# A nanobody against a spider DUF19 protein

The binder covers a mostly helical surface on a DUF19 domain-containing protein from Araneus ventricosus. Exposed leucine and methionine side chains form its middle, with lysines and acidic residues around them.

Target sequence: MVVIYGFSMDPESLNIYYDCYNFGNCVSDGQSHQKLQHCISNVTAQDLEEAYQYVNGGFFKYKSSDEVDAVKEYCSYKGQQKRDAFDETLNGVLSYKMKVCASSQEQDQCTRFKKALNCFFPILEEFHEQGKC

Starting nanobody: QVQLQESGGGLVQAGGSLRLSCAASGTTFSLIVSGWYRQAPGKEREFVATIRYKGGANYADSVKGRFTISRDNAKNTVYLQMNSLKPEDTAVYYCAVIEVRNLLAEYWGQGTQVTVSS

Computed backbone of the complex, before any changes:
């Protein structure tokens, strides 16, 4: 099993993650989408809601009331608006991970979120290597 | 290995200013997220500000308009300019990064105390 560092903020990596996230969540409705959804199953519904409120509260302000509708809202965005939403949401998700992993009371959330992220971003890189995005 | 050195904390009167610095060093500095967090006595650590590789910054609502995060890539240093300080800003301030090649590797500074007196 190849351990791949899952994530980089440099321009090339960020472009790959943006394009492949859009492919997996906004374009694909088959196996590629299901692979990403499997990664998300590592977190609870409450984890997703808390992360969503954290992102919305300080990073990117979605109109939607929950994370499921926020993905639909995101996928409806175009151009620079969509890119800004992606970049700011990603920054918020990583900041949330740092926050829960620093909290003695949130170590279960920390473990679940690490597992989800370490599942999620290597799959985006796999999509890119396969030419899908 | 990423190592973080924080400086600039101290005691200041309400309405005053401080500038915190966080110098990062290590084998690679392609940092994913650079930011500042704070922890007041009896509270959980909270987000203050982050800066993205390509420029944009995000702030907690409680500090917007008063704090500014910036970066000097040549010095591999992130700054937090804190203006119009209030007693409720009193906390230990931590610099934090996630290394590009390992999402599980979180690096935190030792923290610097900021105390705002009335």
């Amino acid at each position: 099993m190849v351990v791949i560092y899952g994530f980089s903020m440099d321009p090339e990596s960020l472009n790959i993650y943006y394009d492949c996230y859009n492919f997996g969540n906004c374009v694909s409705d088959g196996q590629s989408h299901q692979k990403l959804q499997h990664c998300i199953s590592n977190v609870t519904a409450q984890d997703l809601e808390e992360a969503y409120q954290y992102v919305n509260g300080g990073f990117f302000k979605y109109k939607s009331s929950d994370e499921v509708d926020a993905v639909k809202e995101y996928c409806s965005y175009k151009g620079q608006q969509k890119r800004d939403a992606f970049d700011e949401t990603l920054n918020g998700v990583l900041s949330y991970k740092m926050k829960v992993c620093a909290s003695s009371q949130e170590q279960d959330q920390c473990t679940r979120f690490k597992k989800a992220l370490n599942c999620f971003f290597p799959i985006l890189e796999e999509f890119h290597e396969q030419g899908k995005c | 290995q990423v190592q973080l050195q924080e400086s600039g904390g101290g005691l200041v009167q309400a309405g005053g200013s401080l500038r915190l610095s966080c110098a990062a060093s290590g084998t690679t500095f392609s940092l994913i997220v650079s930011g500042w967090y704070r922890q007041a006595p009896g509270k959980e650590r909270e987000f203050v500000a982050t800066i993205r590789y390509k420029g944009g910054a995000n702030y907690a609502d409680s500090v917007k308009g008063r704090f500014t995060i910036s970066r000097d890539n040549a010095k591999n240093t992130v700054y937090l300019q804190m203006n119009s300080l209030k007693p409720e800003d009193t906390a230990v301030y931590y610099c934090a990064v996630i290394e590009v090649r390992n999402l599980l590797a979180e690096y935190w500074g030792q923290g610097t105390q900021v105390t705002v007196s009335s």

Numbering is sequential along each chain, without an antibody scheme. All structures and outcomes here are computed estimates of interface quality, untested by experiment.

At the start, binder V33, I98 and W108 cover the target helix bearing L94, M98 and A102. Binder R52 and E106 form salt bridges with target E88 and K97, respectively. Each mutant is made from, and compared with, the best design so far, called the parent sequence.

## 1. Y53L/R101P

Y53L/R101P is disfavored by the calculation. In the parent, Y53 in CDR2 rests on target P11, while R101 in CDR3 grazes target Y5 and F7. The mutant cannot be placed reliably, and neither edit can be singled out.

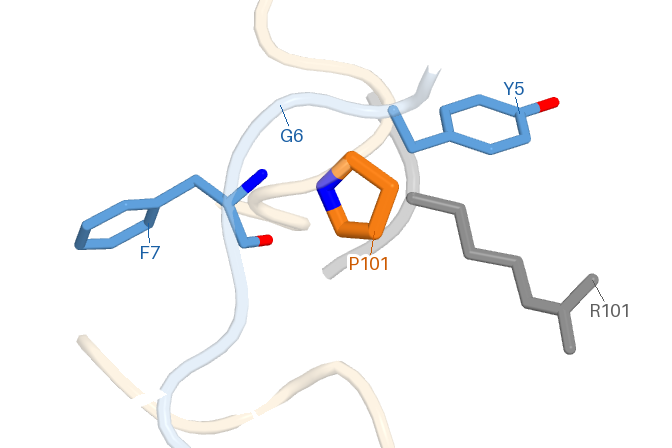
R101P overlaid on the parent pose near target Y5 and F7, with the old side chain gray, the new one orange and target residues blue. Each close-up shows one of several predicted models, with close polar atoms joined by dashes; the description keeps to bonds found in a majority of the models.

## 2. N58S/R101M

The calculation disfavors N58S/R101M. Binder N58, in CDR2, hydrogen-bonds to target N91 and the backbone of F59. Serine may be too short to span both, although the mutant's pose is uncertain and R101 changes too.

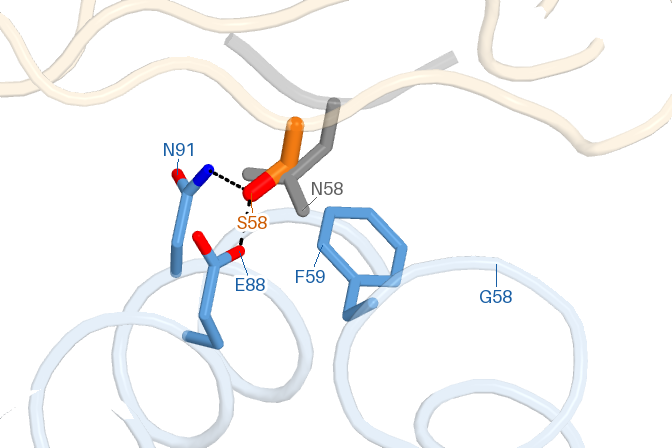
N58S beside target G58, F59, E88 and N91.

## 3. R101T/L103P

R101T/L103P is also disfavored. Binder L103 lies against target F7 and makes a backbone hydrogen bond to target K97. Proline could distort this stretch of CDR3, but no dependable pose emerges to show it.

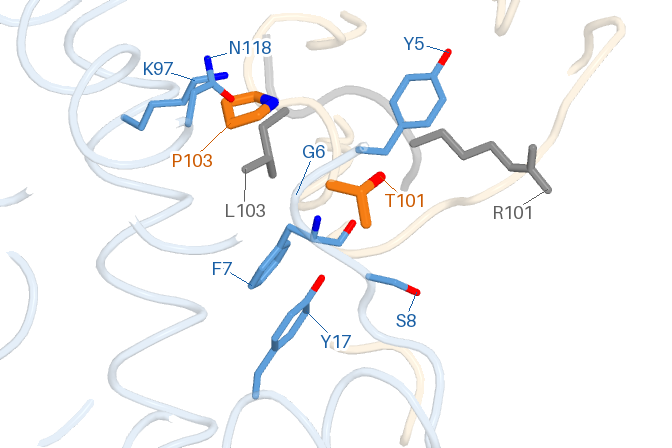
R101T/L103P overlaid on the parent pose near target Y5, F7 and K97.

## 4. L103E/E106N

With L103E/E106N, the calculation is essentially indifferent. E103 gives up the leucine's contacts and only brushes target N118, while N106 trades the salt bridge to target K97 for a hydrogen bond. The binder shifts, gaining contacts with target F7, S8 and M98 that may compensate. The parent sequence stays.

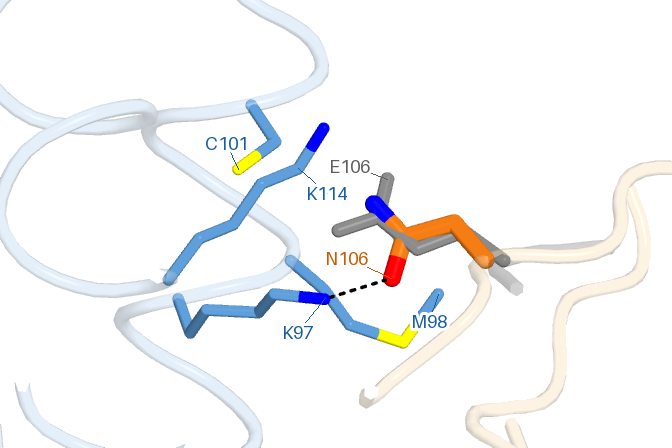
E106N among target K97, M98, C101 and K114.

## 5. R101W/L103F

R101W/L103F comes out disfavored. Two aromatic rings enter CDR3 where it meets target Y5 and F7. Crowding is plausible, but the mutant's placement is too uncertain to tell.

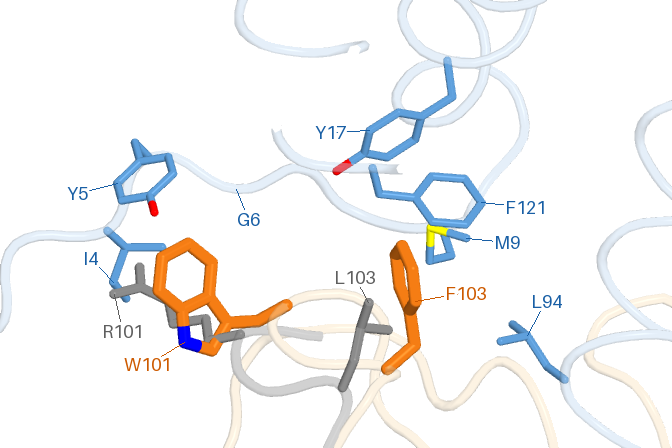
R101W/L103F with target Y5, Y17, L94 and F121.

## 6. L31R/N102I

The calculation goes against L31R/N102I. Binder L31, in CDR1, only skims target M9, and binder N102 leans on target Y5. The mutant has no reliable pose, and these modest contacts do not explain why.

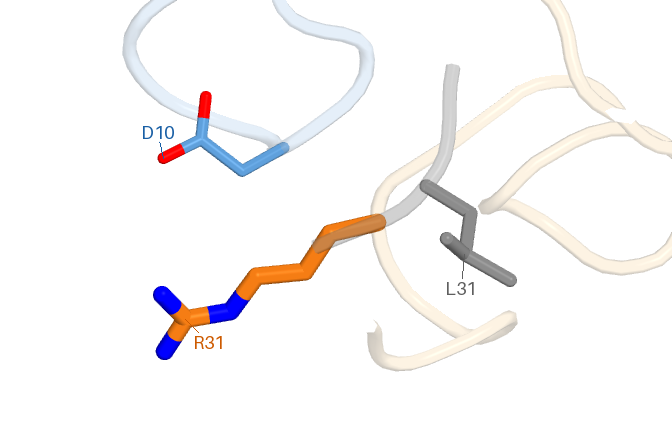
L31R overlaid on the parent pose near target D10.

## 7. L31G/N58R

L31G/N58R is disfavored, with its placement unresolved. Glycine may loosen CDR1, and arginine may be too long to reproduce the hydrogen bonds from N58 to target F59 and N91.

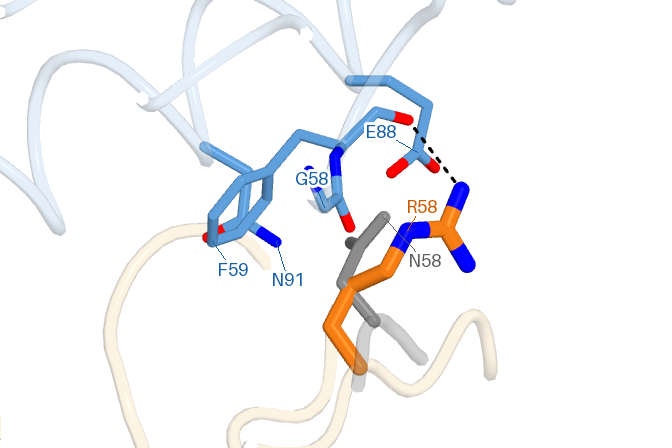
N58R beside target G58, F59, E88 and N91.

## 8. I32L/L104A

I32L/L104A is favored by the calculation and becomes the parent sequence. The pose shifts, and binder residue 32 moves from target M9 to L14. A104 loses target N118, keeps K114 and makes a backbone hydrogen bond to K97.

Elsewhere, binder L103 reaches target F121, binder E106 adds a salt bridge to target K114, and framework Y37 bonds to the target S95 backbone. The smaller alanine may let CDR3 settle closer, though either edit could be responsible.

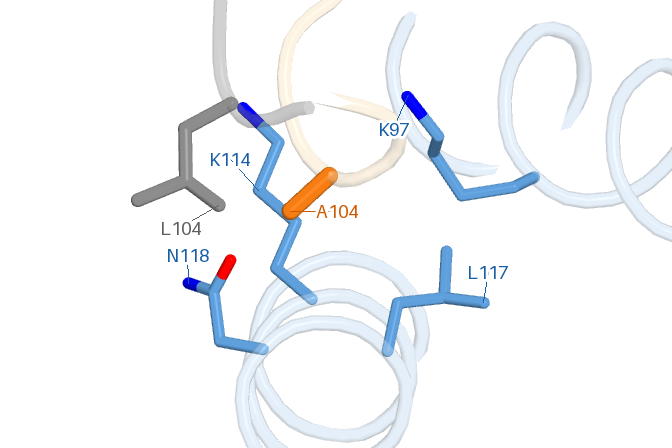
L104A among target K97, K114, L117 and N118.

## 9. I98V/E106D

I98V/E106D makes little difference and is not kept. Valine still covers target L94 and M98. The shorter aspartate holds the salt bridge to target K97 but loses K114. Binder Y37 also loses its bond to the target S95 backbone, perhaps offset by binder Y53 meeting target L14.

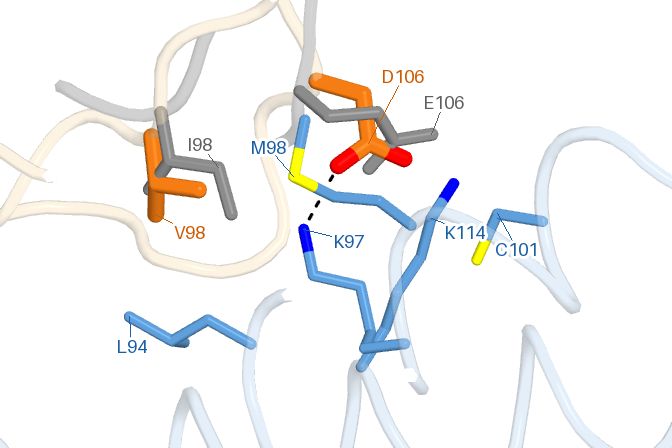
I98V/E106D with target L94, K97, M98 and K114.

## 10. L32M/L103N

The calculation strongly disfavors L32M/L103N. In the parent, L32 touches target L14, and L103 now sits among target Y17, L94 and F121. Polar asparagine probably suits that hydrophobic cluster poorly, but the pose is unresolved and methionine may contribute.

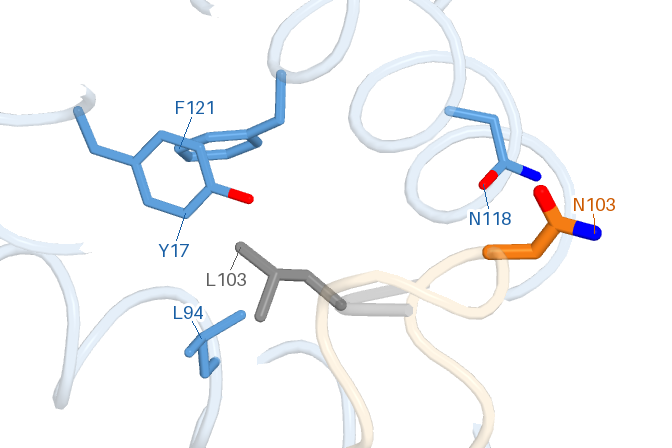
L103N overlaid on the parent pose among target Y17, L94, N118 and F121.

## 11. V33L/E106D

V33L/E106D comes out about level, so the parent sequence stands. L33 extends the CDR1 contact from target L94 to N91 and S95, while D106 again keeps target K97 and loses K114. A gain and a loss may be cancelling.

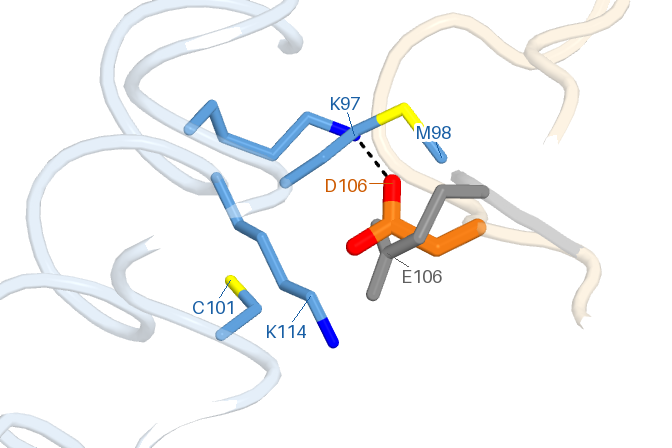
E106D among target K97, M98, C101 and K114.

## 12. L31E/A104G

L31E/A104G is heavily disfavored and yields no trustworthy pose. A charge replaces the leucine lying against target F7, and glycine removes the methyl group touching target K114. Added flexibility might also unsettle the backbone hydrogen bond to target K97.

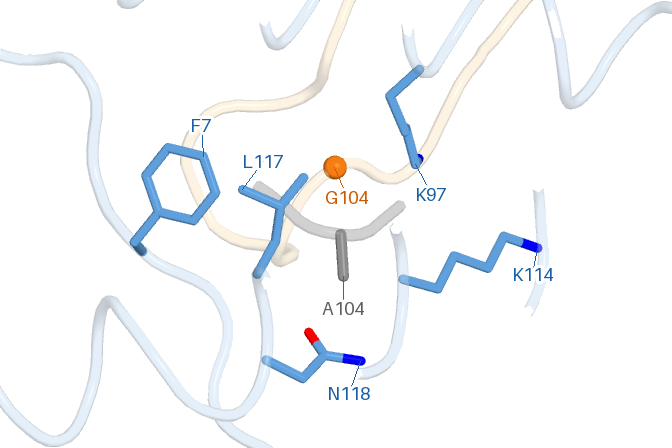
A104G with target F7, K97, K114, L117 and N118.

## 13. S30R/I98G

The calculation comes down hard against S30R/I98G. Binder S30 sits against target M9, where arginine needs much more room, and glycine strips away the side chain covering target L94 and M98. Either could be costly, and the mutant cannot be positioned with confidence.

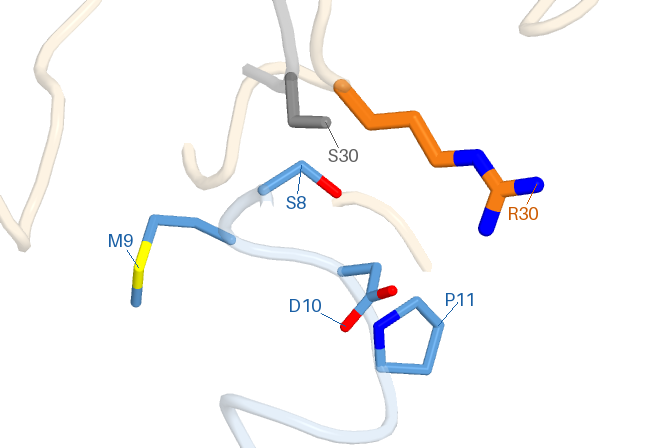
S30R beside target S8, M9, D10 and P11.

## 14. R52K/L103F

R52K/L103F is disfavored. Binder R52 lies along target D87 and N91 while pairing with E88; lysine keeps the charge but lacks the broad, flat guanidinium group. Phenylalanine may fit less well than leucine among target Y17, L94 and F121. Without a settled pose, both explanations are tentative.

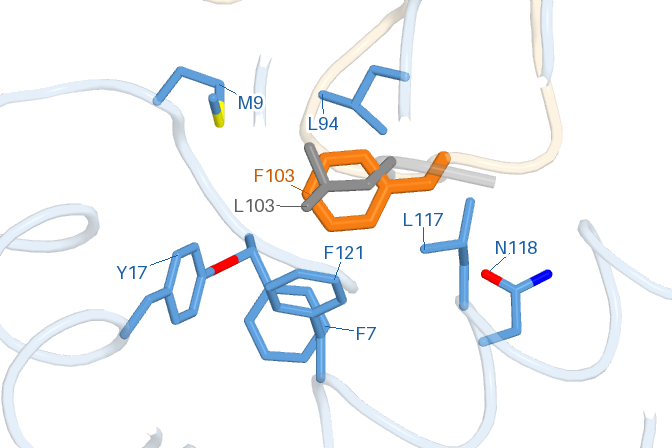
L103F among target Y17, L94, L117 and F121.

## 15. Y53G/I98L

The calculation disfavors Y53G/I98L and leaves its placement unclear. Glycine removes the ring now resting on target F7 and M9. Leucine stays hydrophobic but branches differently, which may alter the fit over target L94 and M98.

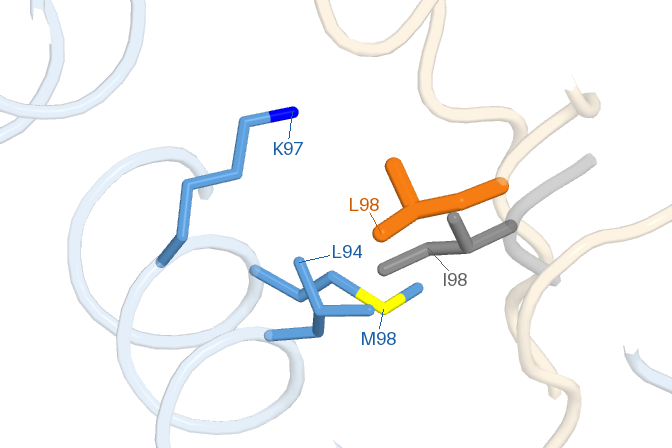
I98L against target L94, K97 and M98.

## 16. Y53K/I98Y

Y53K/I98Y is strongly disfavored, again without a credible pose. Lysine brings charge to a nonpolar contact with target F7 and M9, and tyrosine may be too bulky for the space over target L94 and M98.

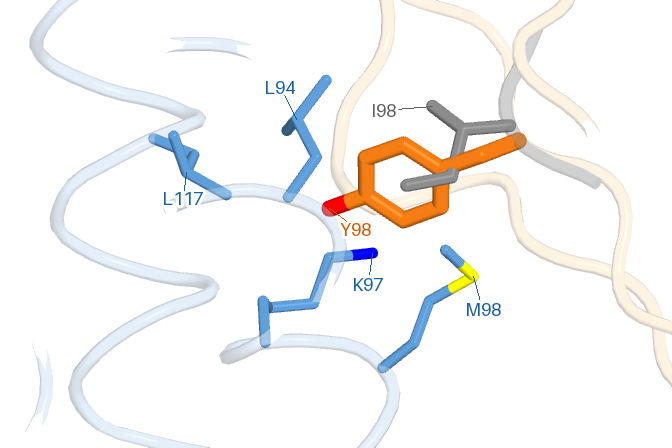
I98Y overlaid on the parent pose near target L94, K97, M98 and L117.

## 17. V33L/A105E

V33L/A105E is strongly favored by the calculation, and both edits carry forward. L33 spreads from target L94 onto S95 and M98. Where A105 hardly reached target K97, E105 forms a salt bridge with target K114. Framework E44 gains hydrogen bonds to target S104, binder R52 replaces F47 against target F59, and binder Y37 loses its bonds to target S95.

Since V33L brought no net gain in mutant 11, the new salt bridge is a tempting explanation. However, E106D may have masked a benefit there.

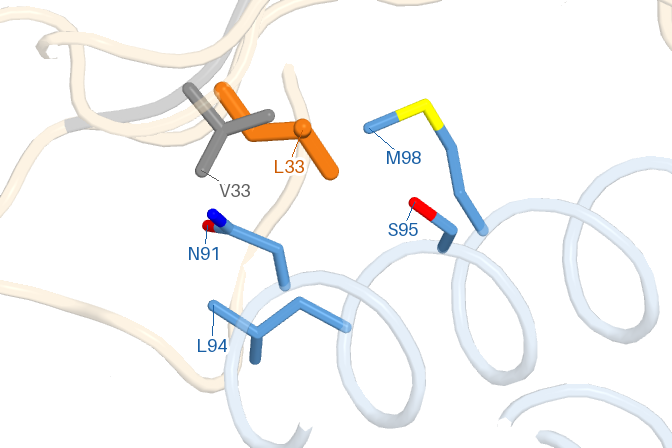
V33L against target N91, L94, S95 and M98.

## 18. T28V/Y53L

The calculation favors T28V/Y53L, and both edits are kept. Binder residue 28 makes no lasting target contact before or after. Y53 had touched target P11 and hydrogen-bonded to the M9 backbone; L53 instead nestles against M9, and binder A104 gains target L117. Y53L also appeared in the disfavored mutant 1, so its partner edit or the surrounding sequence probably matters.

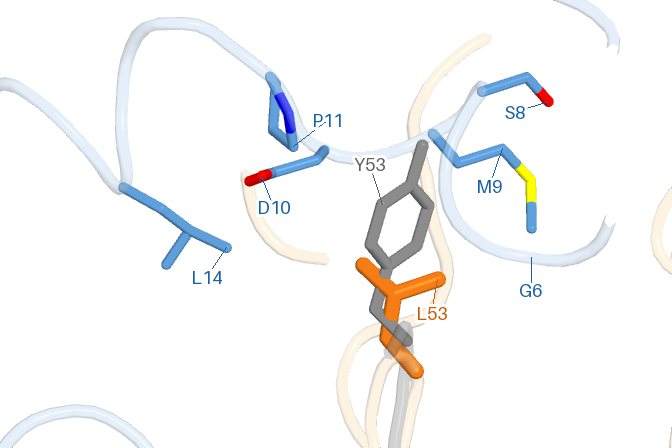
Y53L beside target M9, D10, P11 and L14.

## What this target wants

The best design overall is mutant 18, carrying T28V/I32L/V33L/Y53L/L104A/A105E. It is strongly favored over the start, and its interface is confidently predicted.

Final nanobody: QVQLQESGGGLVQAGGSLRLSCAASGTVFSLLLSGWYRQAPGKEREFVATIRLKGGANYADSVKGRFTISRDNAKNTVYLQMNSLKPEDTAVYYCAVIEVRNLAEEYWGQGTQVTVSS

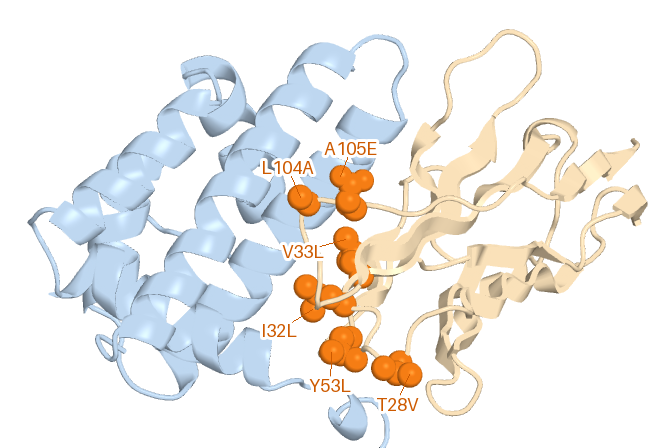
The final complex, with the target pale blue, the binder pale orange and side chains that differ from the start as orange spheres.

The predictions favor a core of medium-sized aliphatic side chains. Binder L33 and I98 cover target L94 and M98, with framework Y37 and W108 continuing over target M98 and A102. Valine appears tolerated at binder position 98. Binder L103 sits among target Y17, L90, L94 and F121, while binder L32 and L53 meet target L14 and M9, respectively. Alanine suits binder position 104, whose backbone bonds to target K97.

Around that core, they favor complementary charge: binder E105 and E106 facing target K114 and K97, and binder R52 and K54 facing target E88, D87 and D10. Binder N58 adds a hydrogen bond to the target loop at G58.

The predictions argue against glycine at binder positions 31, 53, 98 and 104, proline at 101 or 103, aromatic rings at 98 or 103, and replacing R52 or N58. A polar residue at 103 looks risky once that position occupies the hydrophobic cluster, although glutamate was tolerated earlier with a shifted pose. Every edit came with a partner, so these preferences remain inferences from pairs.